Engineer: This site asks a binder to cover nonpolar side chains and satisfy backbone groups on short strands, while coping with charged helices on either side. The target is a Mur ligase C-terminal domain-containing protein from Alphaproteobacteria, possibly just one domain, and the binder is a nanobody, numbered sequentially like the target.

Target sequence: MKNSLAVLACLSALGVDIMRSLPALARVSAPAGRGARTLFDTPDGPILLIDESYNANPASVRAALAAMATTPREAYPRRVAVLGDMLELGQAAADLHRGLKDAIDAAGVDLVLACGPQMRLLFDGLTPGQRGAWAETSLALVEALIDTVRPGDVVMIKGSLGTNMAPLLAALMARFRPARSGG

Starting nanobody: QVQLVESGGGLVQAGGSLRLSCAASRRTDSLYGMAWFRQAPGKEREFVAKITWRSDRTTYGDSVKGRFTISRDKGKNTVYLQMDSLKPEDTAVYYCAAQEGGYVTVSEEDFDYWGQGTQVTVSS

Modelled complex:
Amino acid sequence: MKNSLAVLACLSALGVDIMRSLPALARVSAPAGRGARTLFDTPDGPILLIDESYNANPASVRAALAAMATTPREAYPRRVAVLGDMLELGQAAADLHRGLKDAIDAAGVDLVLACGPQMRLLFDGLTPGQRGAWAETSLALVEALIDTVRPGDVVMIKGSLGTNMAPLLAALMARFRPARSGG
Amino acid sequence: QVQLVESGGGLVQAGGSLRLSCAASRRTDSLYGMAWFRQAPGKEREFVAKITWRSDRTTYGDSVKGRFTISRDKGKNTVYLQMDSLKPEDTAVYYCAAQEGGYVTVSEEDFDYWGQGTQVTVSS
Repeated sequence: MKNSLAVLACLSALGVDIMRSLPALARVSAPAGRGARTLFDTPDGPILLIDESYNANPASVRAALAAMATTPREAYPRRVAVLGDMLELGQAAADLHRGLKDAIDAAGVDLVLACGPQMRLLFDGLTPGQRGAWAETSLALVEALIDTVRPGDVVMIKGSLGTNMAPLLAALMARFRPARSGG
Repeated sequence: QVQLVESGGGLVQAGGSLRLSCAASRRTDSLYGMAWFRQAPGKEREFVAKITWRSDRTTYGDSVKGRFTISRDKGKNTVYLQMDSLKPEDTAVYYCAAQEGGYVTVSEEDFDYWGQGTQVTVSS
């Protein structure tokens, strides 16, 4: 509940229509972050959201990147990874975050958005073309995410539960409205 | 490799206005944002204003908020700093900066390209 109110306040500050956001916020609060796919049908083409935000560790992030890489380039030419800090990694945290670059490259990720001090270490090591945006928190990343995502994108969102990626999911749901799928 | 060239600096009386320009040497559509910093004598360089390139979102340092306006001309690859109600404390070298990486913070280490600076002197 408190996280949902903070997201609504942030979305309002960014000029997002709160009434359009209410259904998306309800969906974001559900524990669906284990690969759920949402199609946004825009006038200029589709956007695919892959919600992997339930939790994160090095193995699960690498698996999620590999899974995103199975999306066809013909339908989704640009691969966007949105990554929050992996928590509770102890002394190896810095190296484990930096090491994700290999998986990002192998998955053909075109652009990375990231939040958290550990993901800063990964972000700093990316090529200029891969660097989308980095912010201290997921909430601070919201504006950059909305400004970056465009038709033709497949967007995968993943981070530890404590990093709270929910504001990013809510912002996409509010901005692009999921397609009406009949099921 | 973006070259940034500032212009518009000079001497102005307190309460006056100046407009700084910063021209980029090539298309800037791959940049995340452009900013102005300044450095007064004996002080550390400080953030003045930033504009994101795709969305025109602006951020201002507290000491200039309400008096300075950052803007840009998409067709000329140019960013502007309109400085109104100038004070002697605004006297500094003003630097244009640009970033390819989208660091949301306003720390100078997050900017990849820098101009040579232009002097602004505000007399009392």

Where does the binder sit?

Analyst: All structures and binding changes here are computed predictions, not measurements. In the binder's CDR3 loop, Gly102 and Val104 form backbone hydrogen bonds with target Trp134. Binder Tyr103 lies against target Arg120, Phe123 and Trp134 and hydrogen-bonds to Asp124, while binder Asp110 forms a salt bridge with Arg120. In CDR2, Ser55 hydrogen-bonds to target Asp147, and Arg57 bridges to target Glu143 and Asp147. This design is the initial template, against which binder substitutions are judged.

Engineer: What do Arg57Lys, Glu100Leu and Tyr103His do together?

Analyst: Predicted affinity decreases sharply. His103 keeps tyrosine's contacts, and Leu100 only grazes target Arg131. But Lys57 loses both salt bridges, and binder Asp110 loses its own. Those missing charge pairs are a plausible cause, though no substitution is isolated.

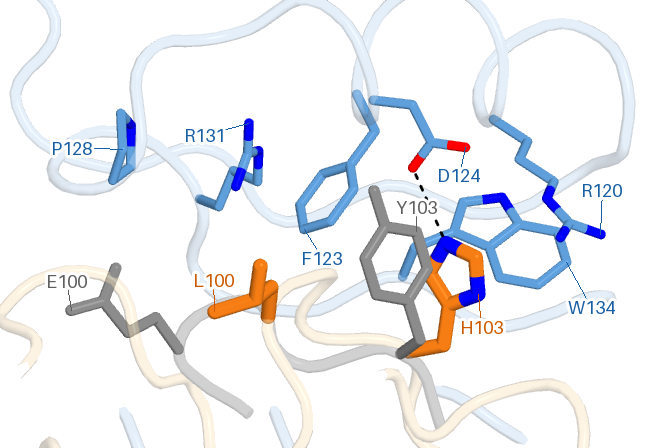
Tyr103His and Glu100Leu near target Phe123, Arg131 and Trp134, with old side chains gray, new ones orange and target residues blue. Throughout, dashed lines are the polar contacts of just the one model drawn; some don't hold up in repeat predictions, and the text doesn't count them.

Engineer: How about Tyr32Glu, Gly102Ala and Val104Leu?

Analyst: That variant is predicted to bind far worse, with no reliable placement on the target. In the template, CDR1's Tyr32 makes only slight contact, while positions 102 and 104 both pair with target Trp134. Enlarging both might disturb that backbone pairing.

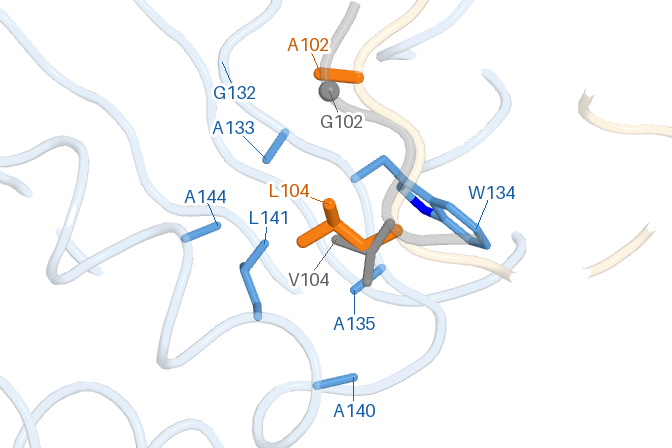
Val104Leu and Gly102Ala beside target Ala133, Trp134 and Ala135.

Engineer: And Tyr32Arg, Ser55Met and Gly101Lys?

Analyst: They are expected to hurt badly, and the binding mode becomes uncertain. Methionine cannot reproduce serine's hydrogen bond to target Asp147, and lysine puts positive charge where glycine brushes target Arg131. Neither is established as the cause.

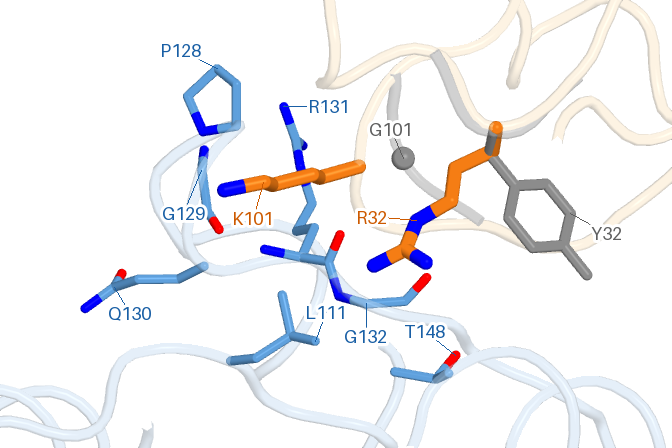
Tyr32Arg and Gly101Lys, overlaid on the template's pose, near target Arg131 and Gly132.

Engineer: What happens with Arg57Met and Gly102His?

Analyst: The pair is far inferior by the score, without a dependable pose. Methionine lacks the charge for target Glu143 and Asp147, so losing those salt bridges may matter, as may adding a ring beside the target strand.

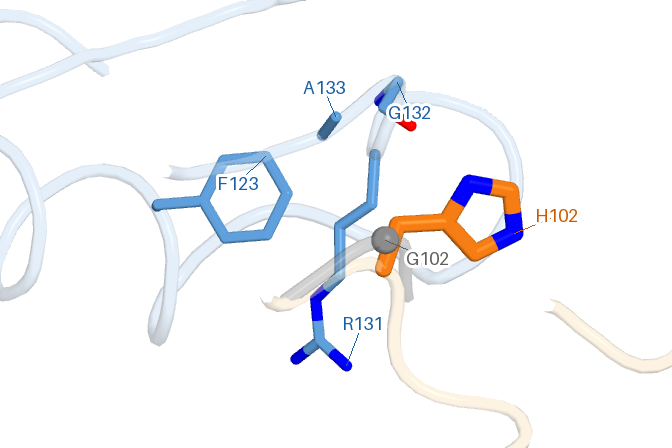
Gly102His near target Arg131, Gly132 and Ala133.

Engineer: What about Leu31Arg, Gly102Glu and Thr105Glu?

Analyst: Predicted affinity increases, and this variant becomes the template. Glu102 keeps the backbone bond to target Trp134, adds one to Gly132 and rests against Ala133. Where Thr105 only skimmed target Trp134, Glu105 contacts Ala135 and Glu136 and hydrogen-bonds to the latter's backbone, despite their like charges. Binder Glu100 now meets target Pro128, which Arg31 brushes. I infer that more extensive pairing along the strand helps, but the credit is shared.

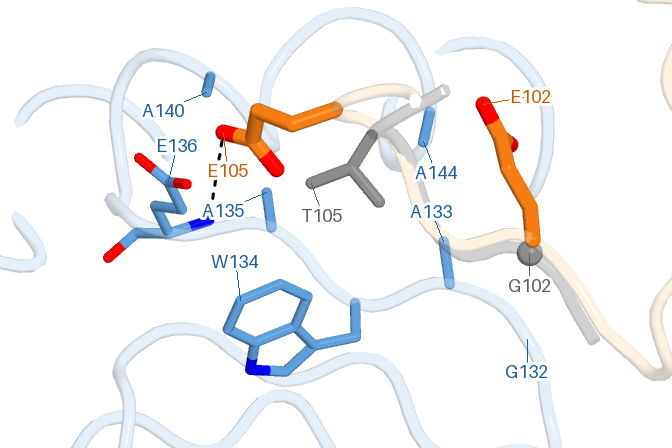
Gly102Glu and Thr105Glu along target Gly132 through Glu136.

Engineer: From there, Ser55Gly, Glu102Gly and Glu105Met?

Analyst: These are predicted to be very harmful, and no convincing complex emerges. They remove both glutamates along the target strand and the serine hydroxyl facing target Asp147. Methionine has glutamate's reach but not its hydrogen-bonding ability.

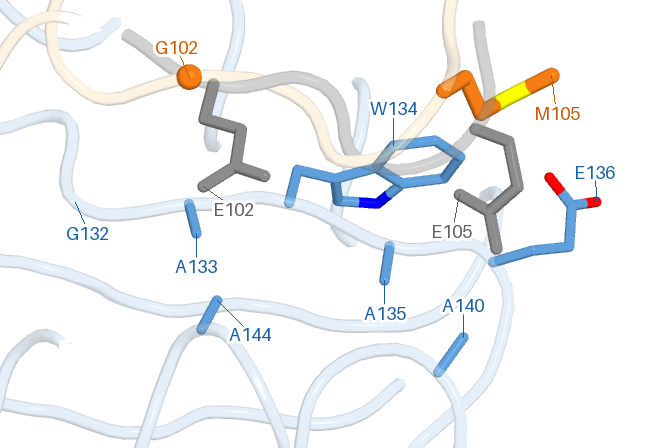
Glu105Met and Glu102Gly near target Ala133, Ala135 and Glu136.

Engineer: Suppose we take Gly33Ala, Glu102Gly and Glu105Gly.

Analyst: Predicted binding is much weaker, and the pose shifts. Position 33 has no stable contact either way. Gly102 keeps only the bond to target Trp134, and Gly105 disengages. Binder Arg54 gains contact with target Asp147, but Arg57 loses its salt bridge there, and Glu100 leaves target Pro128. The glutamates may help hold the whole binder in position.

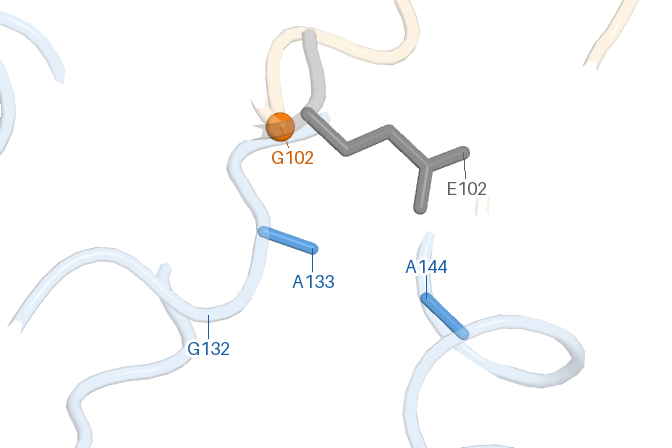
Glu102Gly beside target Gly132, Ala133 and Ala144.

Engineer: How do Ser55Phe, Gly101Tyr and Glu102Arg fare?

Analyst: They are expected to hurt greatly, leaving the placement unresolved. Aromatic rings replace small residues next to target Asp147 and Arg131, and the charge beside Ala133 reverses. Crowding is possible, but no contacts confirm it.

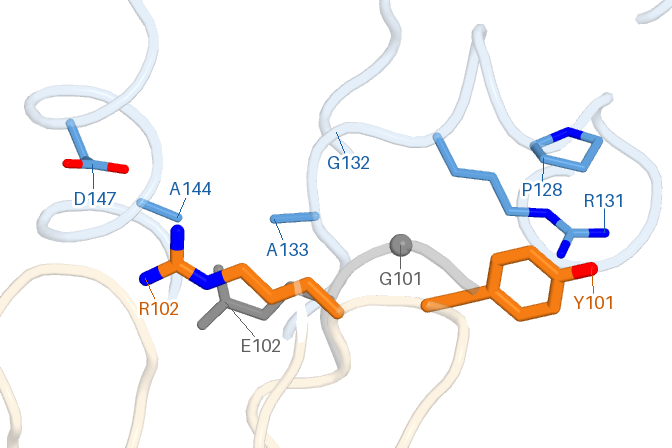
Glu102Arg and Gly101Tyr near target Arg131, Gly132 and Ala133.

Engineer: And Glu102Tyr with Tyr103Ile?

Analyst: The variant is far inferior by the score and has no trustworthy pose. Isoleucine offers neither a flat ring for target Phe123 and Trp134 nor a hydrogen bond to Asp124. Tyrosine at 102 could also fit poorly against target Ala133.

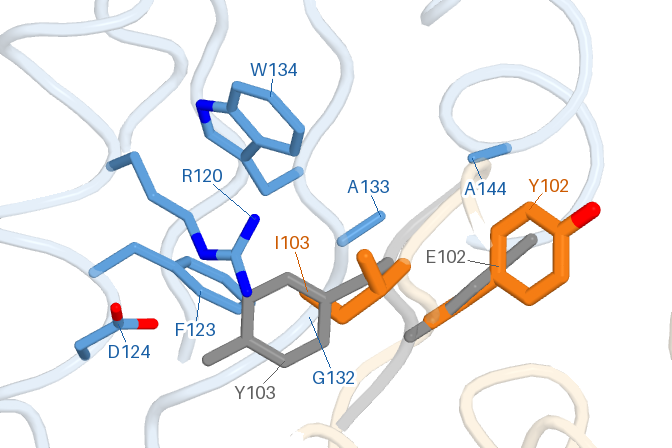
Glu102Tyr and Tyr103Ile near target Phe123, Asp124, Ala133 and Trp134.

Engineer: What of Ser55Gly, Glu102Gly and Glu105Thr?

Analyst: Predicted affinity drops steeply, and the docking is uncertain. Positions 102 and 105 return to their starting residues, and the hydroxyl at 55 goes. Every variant so far that removes both glutamates fares badly, which suggests their strand contacts matter.

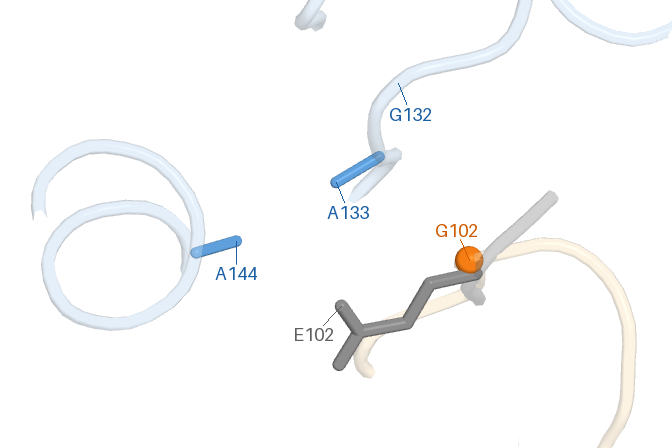
Glu102Gly next to target Gly132 and Ala133.

Engineer: What follows from Glu105Arg and Asp110Val?

Analyst: They are predicted to bind much worse. Arginine might seem a natural partner for target Glu136, yet it makes no lasting contact and gives up glutamate's hydrogen bond to the backbone. Val110 merely grazes target Arg120, without a salt bridge. Either loss could contribute.

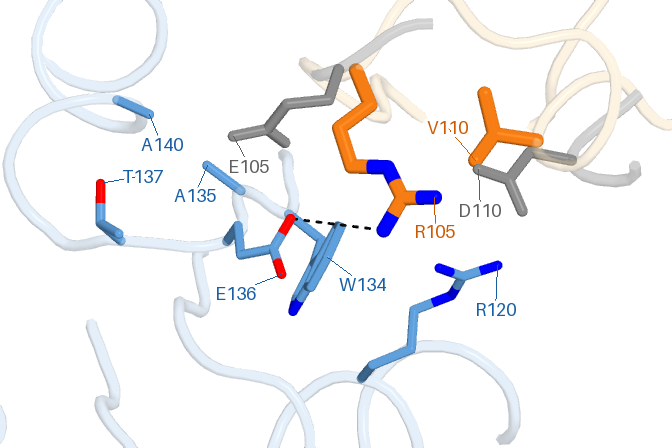
Glu105Arg and Asp110Val near target Arg120, Ala135 and Glu136.

Engineer: And Gly101Ser, Glu105Gln and Asp110Glu?

Analyst: Predicted affinity decreases, though less drastically. Ser101 gains a hydrogen bond to target Arg131, and Glu110 preserves the salt bridge. However, Gln105 touches target Glu136 without bonding to its backbone. Binder Glu102 loses its bond to target Gly132, and binder Glu100 and Val104 lose packing against target Pro128 and Trp134, respectively. The new bond apparently cannot offset a looser loop.

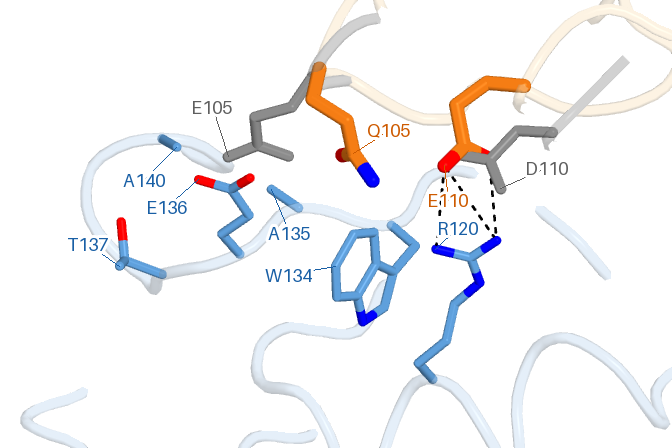
Glu105Gln and Asp110Glu near target Arg120, Trp134 and Glu136.

Engineer: How about Arg54Lys with Glu102Ala?

Analyst: This is predicted to be very harmful, with no settled pose. In the template, CDR2's Arg54 only brushes target Arg131, Gly132 and Thr148. That makes trimming Glu102 against target Ala133 a suspect, but the two effects cannot be separated.

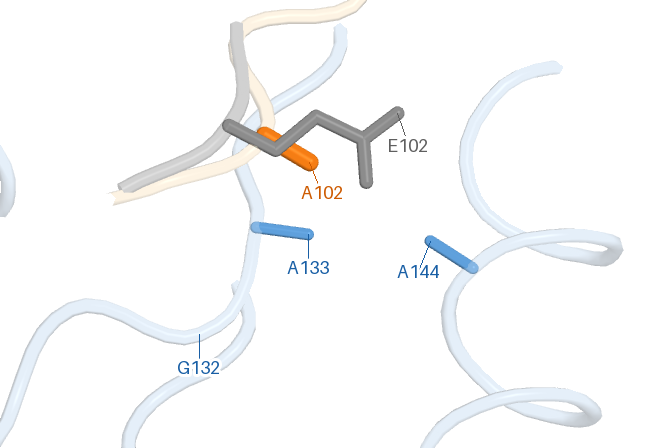
Glu102Ala near target Gly132, Ala133 and Ala144.

Engineer: What do Arg57His, Glu100Gln and Tyr103Trp give?

Analyst: A far inferior variant by the score, and an unreliable complex. Histidine is short and mostly neutral, a poor substitute in the salt bridge to target Asp147. Tryptophan is bulkier than tyrosine and lacks its hydroxyl for target Asp124. Glutamine's effect beside target Pro128 is unknown.

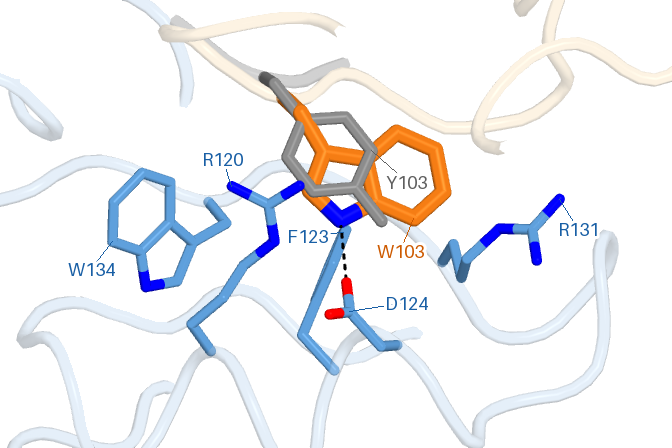
Tyr103Trp among target Arg120, Phe123, Asp124 and Trp134.

Engineer: And Trp53Ser with Glu100Val?

Analyst: The pair is expected to help and is carried into the template. Neither residue at 53 contacts the target steadily. Val100 keeps the contact with target Pro128 and adds Arg131, whose backbone gains a hydrogen bond from binder Arg54. A compact nonpolar side chain may suit the proline ring and arginine's hydrocarbon stem, though Ser53 could act indirectly.

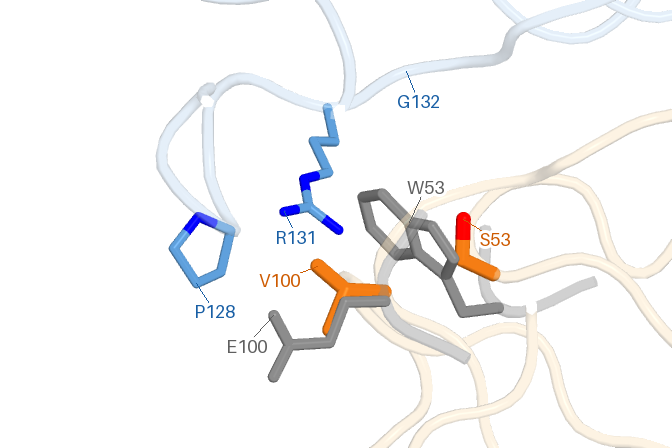
Glu100Val and Trp53Ser near target Pro128, Arg131 and Gly132.

Engineer: What about Gly33Ala, Ser55Gly and Asp56Gly?

Analyst: This variant is predicted to bind better, so it becomes the template. Positions 33 and 56 remain out of steady contact, and Gly55 touches target Asp147 less than serine does. Binder Arg57 now lies against Asp147, while binder Arg54 trades its bond to target Arg131 for contact with Thr148. The glycines may let CDR2 settle differently. Gly33Ala and Ser55Gly also appear in poorer variants, so their company evidently matters.

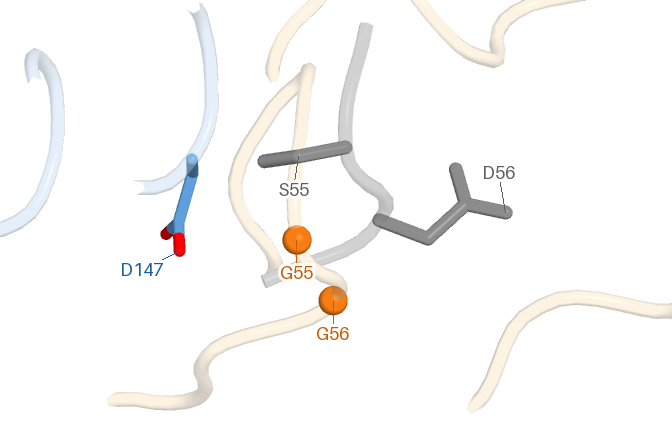
Ser55Gly and Asp56Gly near target Asp147.

Engineer: What happens with Arg54Phe, Tyr103Trp and Asp112Phe?

Analyst: Predicted affinity falls sharply, and no pose is dependable. The template's Arg54 lies against target Leu111, Asp147 and Thr148, despite nearby Arg78, and a rigid ring may not reproduce that fit. Tyr103Trp again removes the hydroxyl, while CDR3's Asp112 has only a slight contact with target Arg131 to lose.

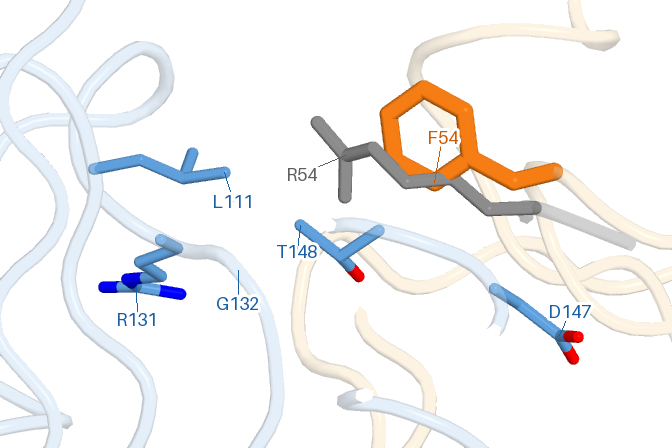
Arg54Phe, overlaid on the template's pose, near target Leu111, Asp147 and Thr148.

Engineer: Which design comes out best overall?

Analyst: The template carrying Leu31Arg, Gly33Ala, Trp53Ser, Ser55Gly, Asp56Gly, Glu100Val, Gly102Glu and Thr105Glu. It is predicted to bind far better than the start, with a confidently modelled interface.

Final sequence: QVQLVESGGGLVQAGGSLRLSCAASRRTDSRYAMAWFRQAPGKEREFVAKITSRGGRTTYGDSVKGRFTISRDKGKNTVYLQMDSLKPEDTAVYYCAAQVGEYVEVSEEDFDYWGQGTQVTVSS

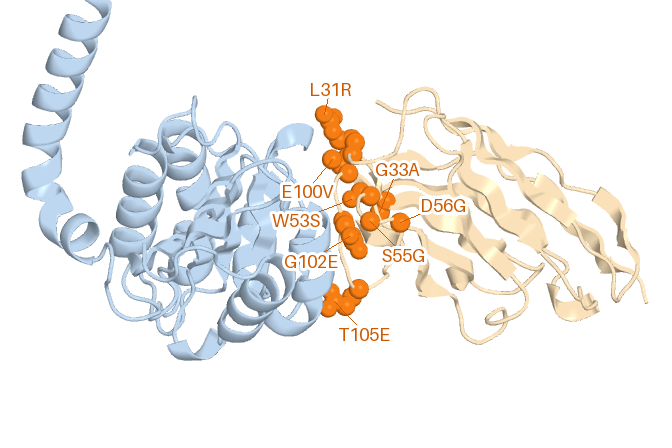
The whole final complex, with the target pale blue, the binder pale orange and side chains that differ from the start as orange spheres.

Engineer: So what does this target want from a binder?

Analyst: The predictions favor a CDR3 that pairs along the target strand from Gly132 to Glu136, using backbone bonds from binder Glu102 and Val104 and a hydrogen bond from Glu105. They favor binder Tyr103 against target Phe123 and Trp134, reaching Asp124, plus a compact nonpolar residue at 100 for target Pro128 and an acid at 110 for target Arg120. In CDR2, they favor Arg57 for target Glu143 and Asp147, Arg54 against target Leu111 and Thr148, and small residues between the two arginines.

Since the substitutions come in groups, the cautions are inferences: avoid removing the salt bridges, replacing binder Tyr103 or the strand-facing glutamates, or adding bulk at 55 and 101. Nor should charge alone guide a choice, since the predictions favor designs with Glu105 even beside an acidic target residue.